The target is a cyclic nucleotide-gated potassium channel from Fundidesulfovibrio.

Target sequence: MDYETTEDLFHDPDVGPKLLEMVDGSTWAKDFSEDDVKRLCRYLRLTRHERGSVVFAEGDPDDSMAIILEGSIEITKKDTSPEHKPKCLVRIGPGRAFGELALIEGPPRSATARALDGVSLLVLSRVNYERLCAKDLKLALKVTTNIARLMSFRLRNTSVKLVEYL

Starting minibinder: GDRQIAEAILDAIEISQQFREEDEELTLTVEYDKEEGILTIIADLFNIKKKRIDVFMIFIYELEQ

Predicted structure:
């Protein structure tokens, strides 16, 4: 719980225009209208994280979803396997959502999220997701359907381009 | 040898798929430092609609020589 700002995020010039731009090509906001974005903003909170800070740690009971507005997030997971595993670093940039599975399945967090630079997040808490479901069923259905689409894509085979090998 | 490299590439693909979203293409760039026995795989998820990379992954494998 680092920072929270006003609930009029859609009209915040540092938030609304960026969020509208992000909707196009985003799975989490597929088929969102401008009105859908405006209404969703009522359920989001803006948080800011300084470079190097931990947003949430593996094992945390956090069950919120976040959309990256500015900056980049590094995702890491402790290697507890006795087998040789790669050292893996994942960087996720603006327009991307993460933590959506915890929103649906509940805690604990399966990985650690850290701010690589100054990061701004739009957070949908479990409590506010439940409020969305109670007060705005049409929008709640769009959000939930888009999370389901993301899960479906992860079950499918996909083609991979191998650019270079030496 | 070559078997270890192939296995590492498949492992990197499997992990990278967990971050894939609709309209993204996965591209792998593979570099092997034979002297150090270090294999580096860079995986990019390129969003076709936004025409940018939204997820960047680095995998570092230490291979048996």
């Amino acid at each position: 719980m680092d920072y929270e700002t006003t609930e009029d995020l859609f009209h915040d010039p540092d938030v609304g225009p960026k969020l509208l731009e992000m909707v196009d090509g985003s799975t989490w906001a597929k088929d969102f209208s401008e009105d859908d974005v405006k209404r969703l903003c009522r359920y989001l909170r803006l948080t800011r994280h300084e470079r190097g800070s931990v947003v949430f740690a593996e094992g945390d009971p956090d069950d919120s979803m976040a959309i990256i507005l500015e900056g980049s997030i590094e995702i890491t997971k402790k290697d507890t396997s006795p087998e040789h595993k790669p050292k893996c670093l994942v960087r996720i940039g603006p327009g991307r959502a993460f933590g959506e599975l915890a929103l649906i399945e509940g805690p604990p967090r399966s990985a650690t999220a850290r701010a690589l630079d100054g990061v701004s997040l739009l957070v949908l808490s479990r409590v506010n997701y439940e409020r969305l479901c109670a007060k705005d069923l049409k929008l709640a259905l769009k959000v939930t359907t888009n999370i389901a689409r993301l899960m479906s894509f992860r079950l499918r085979n996909t083609s991979v381009k191998l650019v270079e090998y030496l | 040898g070559d078997r270890q490299i192939a296995e590492a590439i498949l492992d990197a693909i499997e992990i990278s798929q967990q971050f894939r979203e609709e309209d993204e293409e996965l591209t792998l760039t593979v570099e092997y430092d034979k002297e150090e026995g270090i294999l580096t795989i860079i995986a990019d998820l390129f969003n076709i609609k936004k025409k940018r990379i939204d997820v960047f992954m680095i995998f570092i494998y230490e291979l048996e020589q």

Every structure and outcome here comes from computation, not measurement.

## Round 1: D11E

Problem: Binder D11, in helix 1, only grazes target P86. Is D11E tolerated without loss of predicted affinity?

Solution: No, predicted affinity falls, so the starting design stays as the parent, the best so far. The complex cannot be modelled reliably, and so faint an original contact does not explain why.

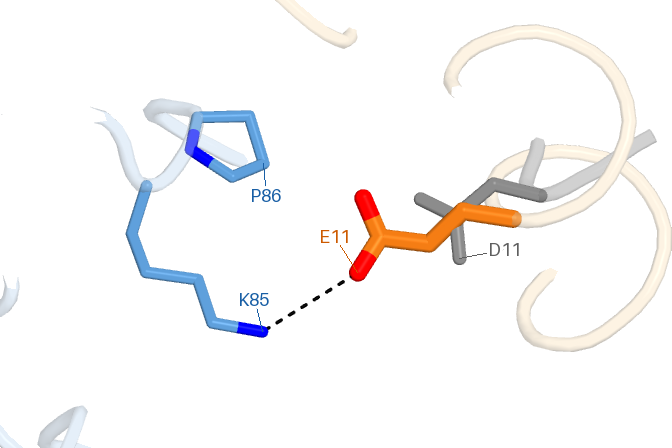
D11E near target K85 and P86, with the old side chain gray, the new one orange and target residues blue. Each close-up shows one of several predicted models, with close polar atoms joined by dashes; the text goes by what most predictions agree on, which may be fewer bonds.

## Round 2: L28V

Problem: Binder L28, in strand 1, forms backbone hydrogen bonds with target K161 and V163. In which direction does L28V push predicted binding?

Solution: Nowhere much, and the parent stays. Valine keeps these bonds and rests against target L162; backbone pairing probably matters more here than side-chain size.

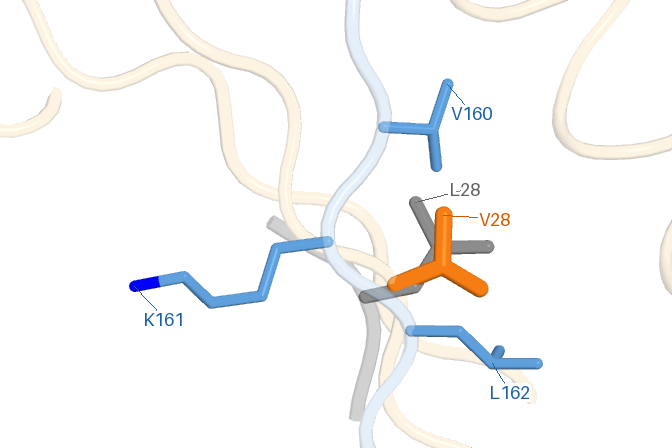
L28V with target V160, K161 and L162.

## Round 3: E31D

Problem: Binder E31, in strand 1, has no lasting contact with the target. How would you describe the impact of E31D on modelled binding?

Solution: Negligible, most likely, and it is not kept. Aspartate preserves the charge and merely brushes target Y165.

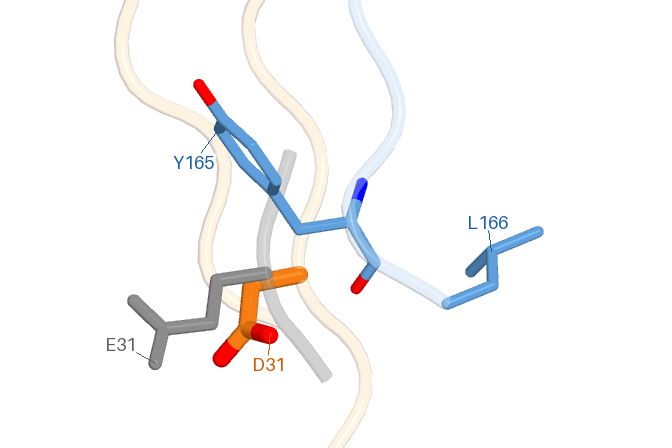
E31D beside target Y165 and L166.

## Round 4: Y61A

Problem: Binder Y61, in strand 3, lies against target P86. Is predicted binding up, down or flat after Y61A?

Solution: Down, so tyrosine stays. The variant's placement is uncertain, perhaps because alanine cannot cover proline as an aromatic ring does.

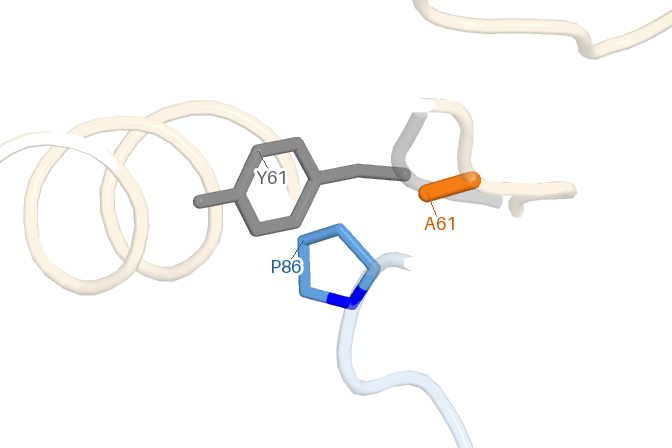
Y61A next to target P86.

## Round 5: L26Q

Problem: Binder L26, in strand 1, touches target V160 and pairs with the backbone of target K161. Is L26Q a stronger or weaker predicted binder than the parent?

Solution: Weaker, and it is dropped. No dependable bound structure emerges; polar glutamine probably suits the hydrophobic valine poorly.

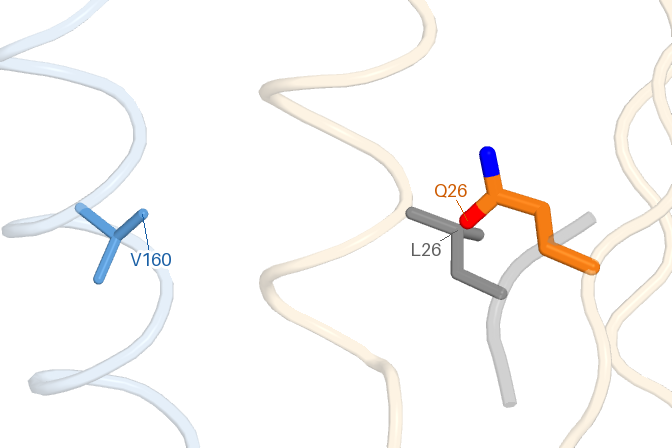
L26Q beside target V160.

## Round 6: F56L

Problem: Binder F56, in strand 3, pairs backbones with target R91. Is F56L tolerated without loss of predicted affinity?

Solution: Yes, with predicted affinity about unchanged, though it is not adopted. The pairing survives, suggesting the ring is dispensable. Elsewhere, binder K50 loses contact with target G25.

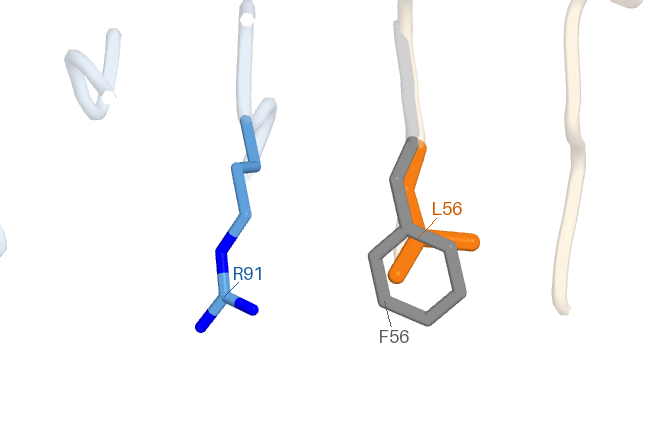
F56L alongside target R91.

## Round 7: F19I

Problem: Binder F19, in helix 1, sits against target V90, and its backbone hydrogen-bonds to target R96. Which way does F19I push computed binding?

Solution: Downward, so phenylalanine remains. The variant cannot be placed with confidence. Isoleucine is also hydrophobic, which suggests the ring's size or shape matters.

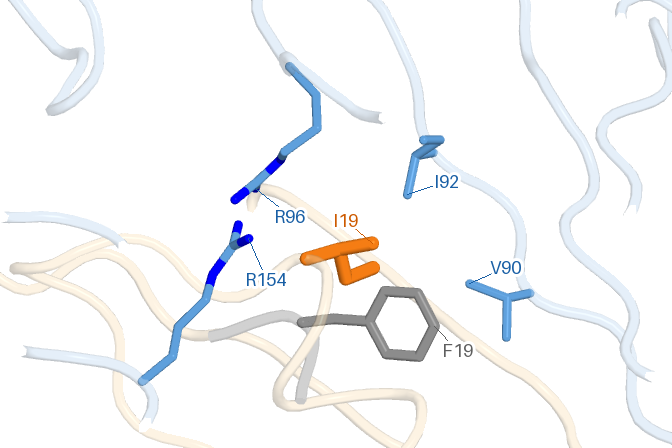
F19I among target V90, I92, R96 and R154.

## Round 8: R20T

Problem: Binder loop residue R20 touches and hydrogen-bonds to target T158. What impact does R20T have on predicted binding?

Solution: Most likely a negligible one, and the parent stands. Threonine still touches target T158 without the hydrogen bond, which apparently contributes little in this parent.

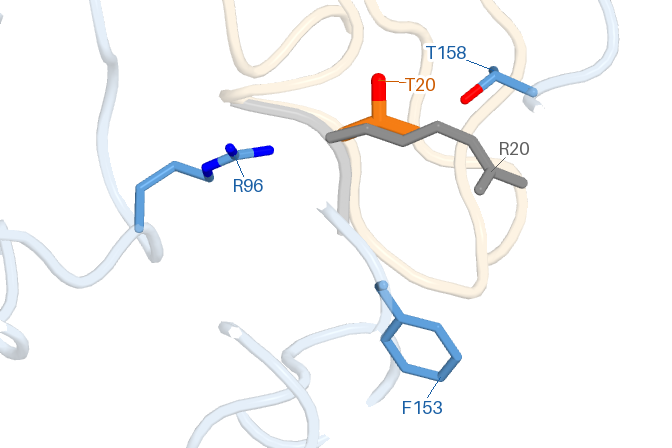
R20T with target R96, F153 and T158.

## Round 9: Q17T

Problem: Binder Q17, in helix 1, skims target R154, T158 and V160. Up, down or flat: modelled binding after Q17T?

Solution: Down, and the change is discarded. The bound arrangement is uncertain. Those light contacts explain little, though β-branched threonine may unsettle the helix.

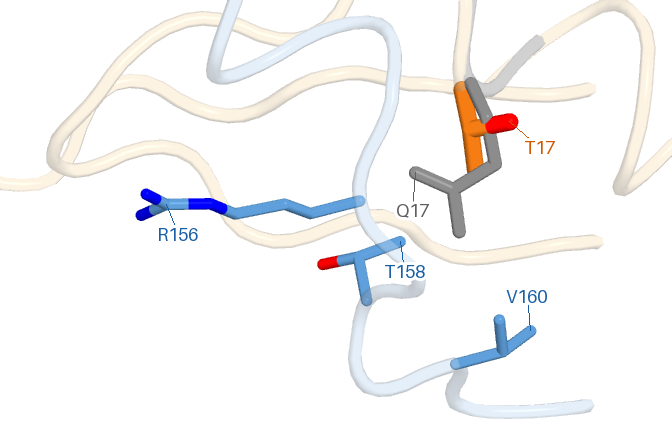
Q17T near target R156, T158 and V160.

## Round 10: K50R

Problem: Binder loop residue K50 rests on target G25 and hydrogen-bonds to target S26. Is K50R predicted to bind more strongly or more weakly than the parent?

Solution: Far more strongly, and it becomes the parent. Arginine keeps the bond to target S26, adds hydrogen bonds to the backbone of target M22 and D24, and lies against target G95. Binder K49 also gains contact with target D24. Arginine's broad guanidinium group probably bridges acceptors that lysine's amine cannot reach together.

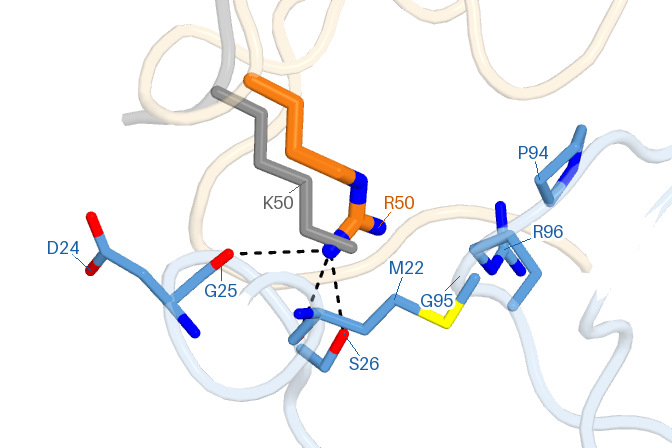
K50R amid target M22, D24, G25, S26 and G95.

## Round 11: R20Q

Problem: In the new parent, binder R20 touches target F153 and T158. It hydrogen-bonds to target T158, the backbone of target S159 and, through its own backbone, target R154. Is R20Q tolerated?

Solution: No, predicted affinity drops sharply, and arginine stays. Glutamine keeps the bond to target S159 and touches and hydrogen-bonds to target N157, but loses the other contacts. That shift may be the cost, rather than lost charge alone, since the earlier parent tolerates neutral threonine.

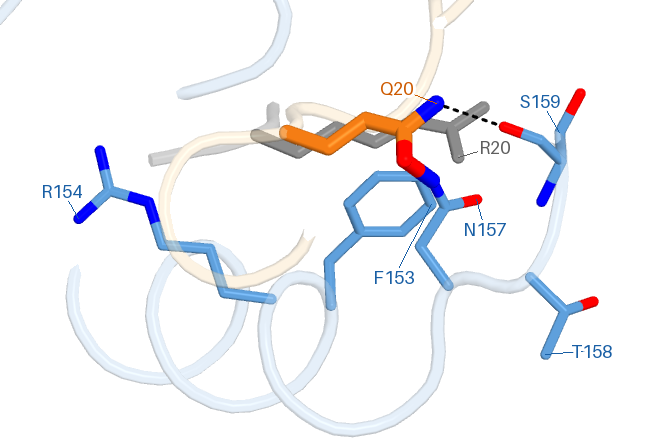
R20Q with target F153, R154, N157, T158 and S159.

## Round 12: F56V

Problem: Binder F56 now leans on target R91 as well as pairing with its backbone. In which direction does F56V push predicted binding?

Solution: It stays roughly put, and the parent is retained. Valine keeps only the pairing, and binder F19 loses contact with target I92. Neither lost contact seems important.

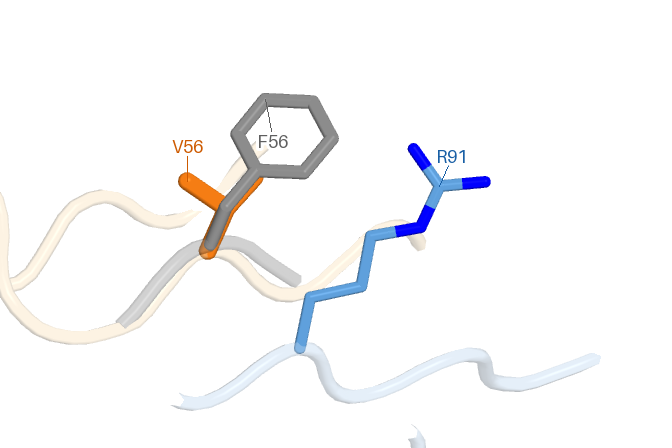
F56V beside target R91.

## Round 13: R52E

Problem: Binder R52, in strand 3, hydrogen-bonds to the backbone of target P94. How would you describe the impact of R52E on computed binding?

Solution: Negative, most likely, so it is left behind. Glutamate only grazes target P94, plausibly because it cannot donate a hydrogen bond. Binder F19 also parts from target I92, and binder E21 loses its bond to the backbone of target T27.

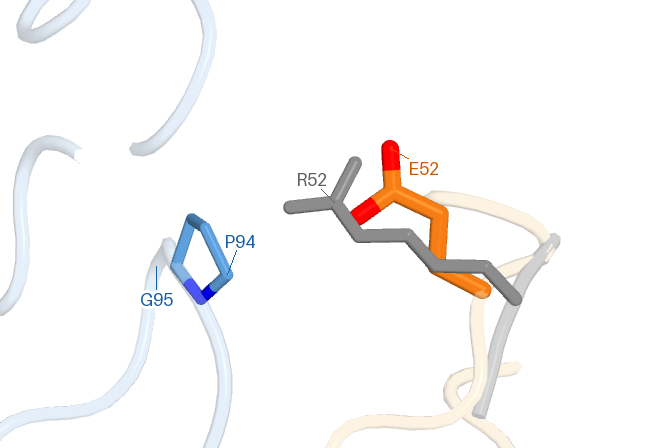
R52E near target P94 and G95.

## Round 14: R50L

Problem: Binder R50 hydrogen-bonds to target M22, D24 and S26 and touches target G95. Is predicted binding up, down or flat after R50L?

Solution: Far down, so arginine stays. No trustworthy complex emerges, probably because leucine's side chain can make none of those hydrogen bonds.

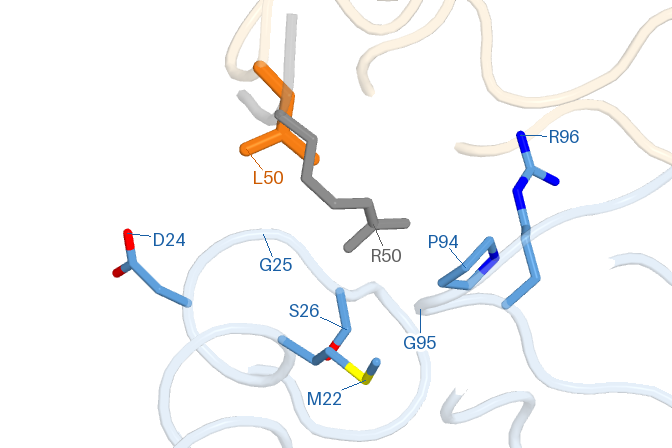
R50L amid target M22, D24, S26 and G95.

## Round 15: F59W

Problem: Binder F59, in strand 3, nestles against target P86 and C88. Is F59W a stronger or weaker predicted binder than the parent?

Solution: Much weaker, and it is dropped. Tryptophan touches target C88 but no longer P86. Binder E31 gains contact with target Y165, but binder F19 loses target I92, and binder I60 loses its backbone pairing with target K87. The larger ring may pry the strands apart.

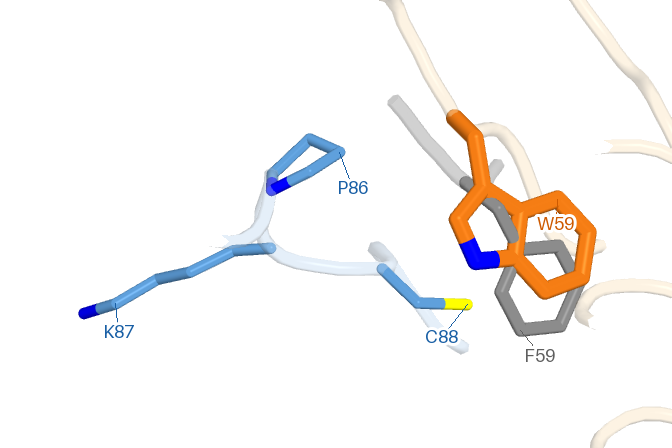
F59W with target P86, K87 and C88.

## Round 16: F19Q

Problem: Binder F19 now contacts target I75, V90 and I92, while its backbone hydrogen-bonds to target R96 and R154. Is F19Q tolerated?

Solution: No, much predicted affinity is lost, and the parent stands. Glutamine keeps the backbone bonds and touches target V90, but not I75 or I92. This hydrophobic patch seems to prefer a large nonpolar ring.

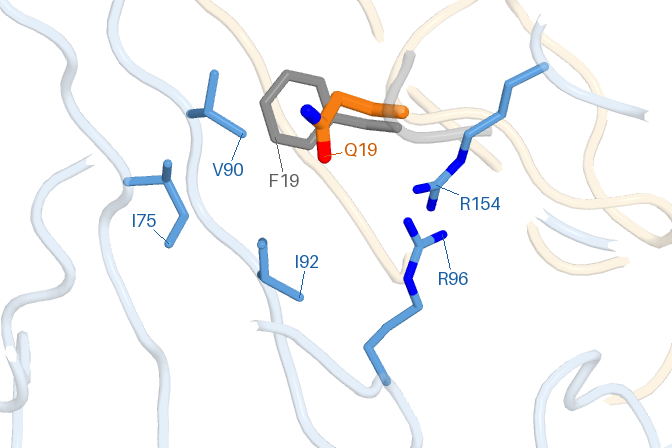
F19Q among target I75, V90, I92, R96 and R154.

## Round 17: R52Y

Problem: Binder R52 still bonds to the backbone of target P94. Which way does R52Y push modelled binding?

Solution: Downward, so arginine remains. Tyrosine makes that bond too, but binder I13, Q17 and F19 lose contact with target V160, T158 and I92, respectively. The bond alone seems insufficient; arginine may help seat the wider interface.

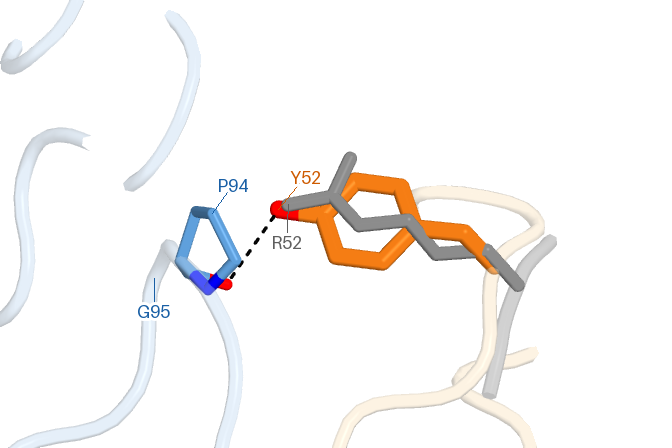
R52Y near target P94 and G95.

## Round 18: M57F

Problem: Binder M57, in strand 3, rests against target V90. What is the impact of M57F on predicted binding?

Solution: Most likely negative, and methionine stays. Phenylalanine also touches target V90, so the contacts leave the decline unexplained.

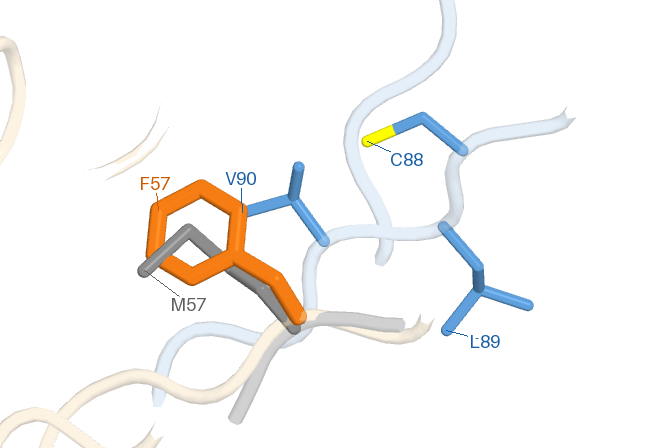
M57F beside target C88, L89 and V90.

## Round 19: F56E

Problem: Binder F56 lies against target R91 and pairs with its backbone. Up, down or flat: computed binding after F56E?

Solution: Up, and this variant becomes the parent. Glutamate keeps the pairing and adds a salt bridge to target R91, although binder F19 loses contact with target I92. Since leucine and valine make little difference here, the complementary charge probably explains the gain.

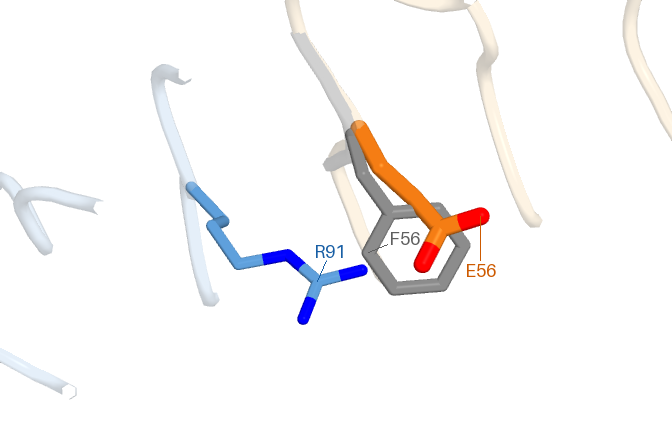
F56E alongside target R91.

## What the target wants

The best design carries K50R/F56E and is predicted to bind far better than the start, with a confidently modelled interface.

Final sequence: GDRQIAEAILDAIEISQQFREEDEELTLTVEYDKEEGILTIIADLFNIKRKRIDVEMIFIYELEQ

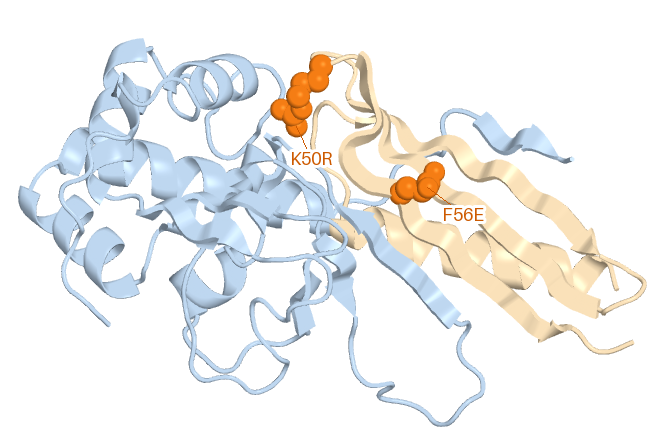
The final complex, with the target pale blue, the binder pale orange and the K50R/F56E side chains as orange spheres.

The predictions favor backbone pairing of binder strand 3 along target K87 to G93, and of binder strand 1 along target K161 to L166. On that frame, they favor arginine at binder position 50, donating hydrogen bonds to target M22, D24 and S26, and glutamate at binder position 56, opposite target R91.

They also favor keeping binder F19 and M57 against target V90, hydrophobic binder L26, and aromatic binder F59 and Y61 by target C88 and P86. Binder R20 and R52 are best retained, as are D11 and Q17, for less clear reasons.

In the binder, the predictions argue against leucine at 50, glutamine at 19, 20 or 26, glutamate or tyrosine at 52, removing the ring at 19 or 61, and adding bulk at 57 or 59.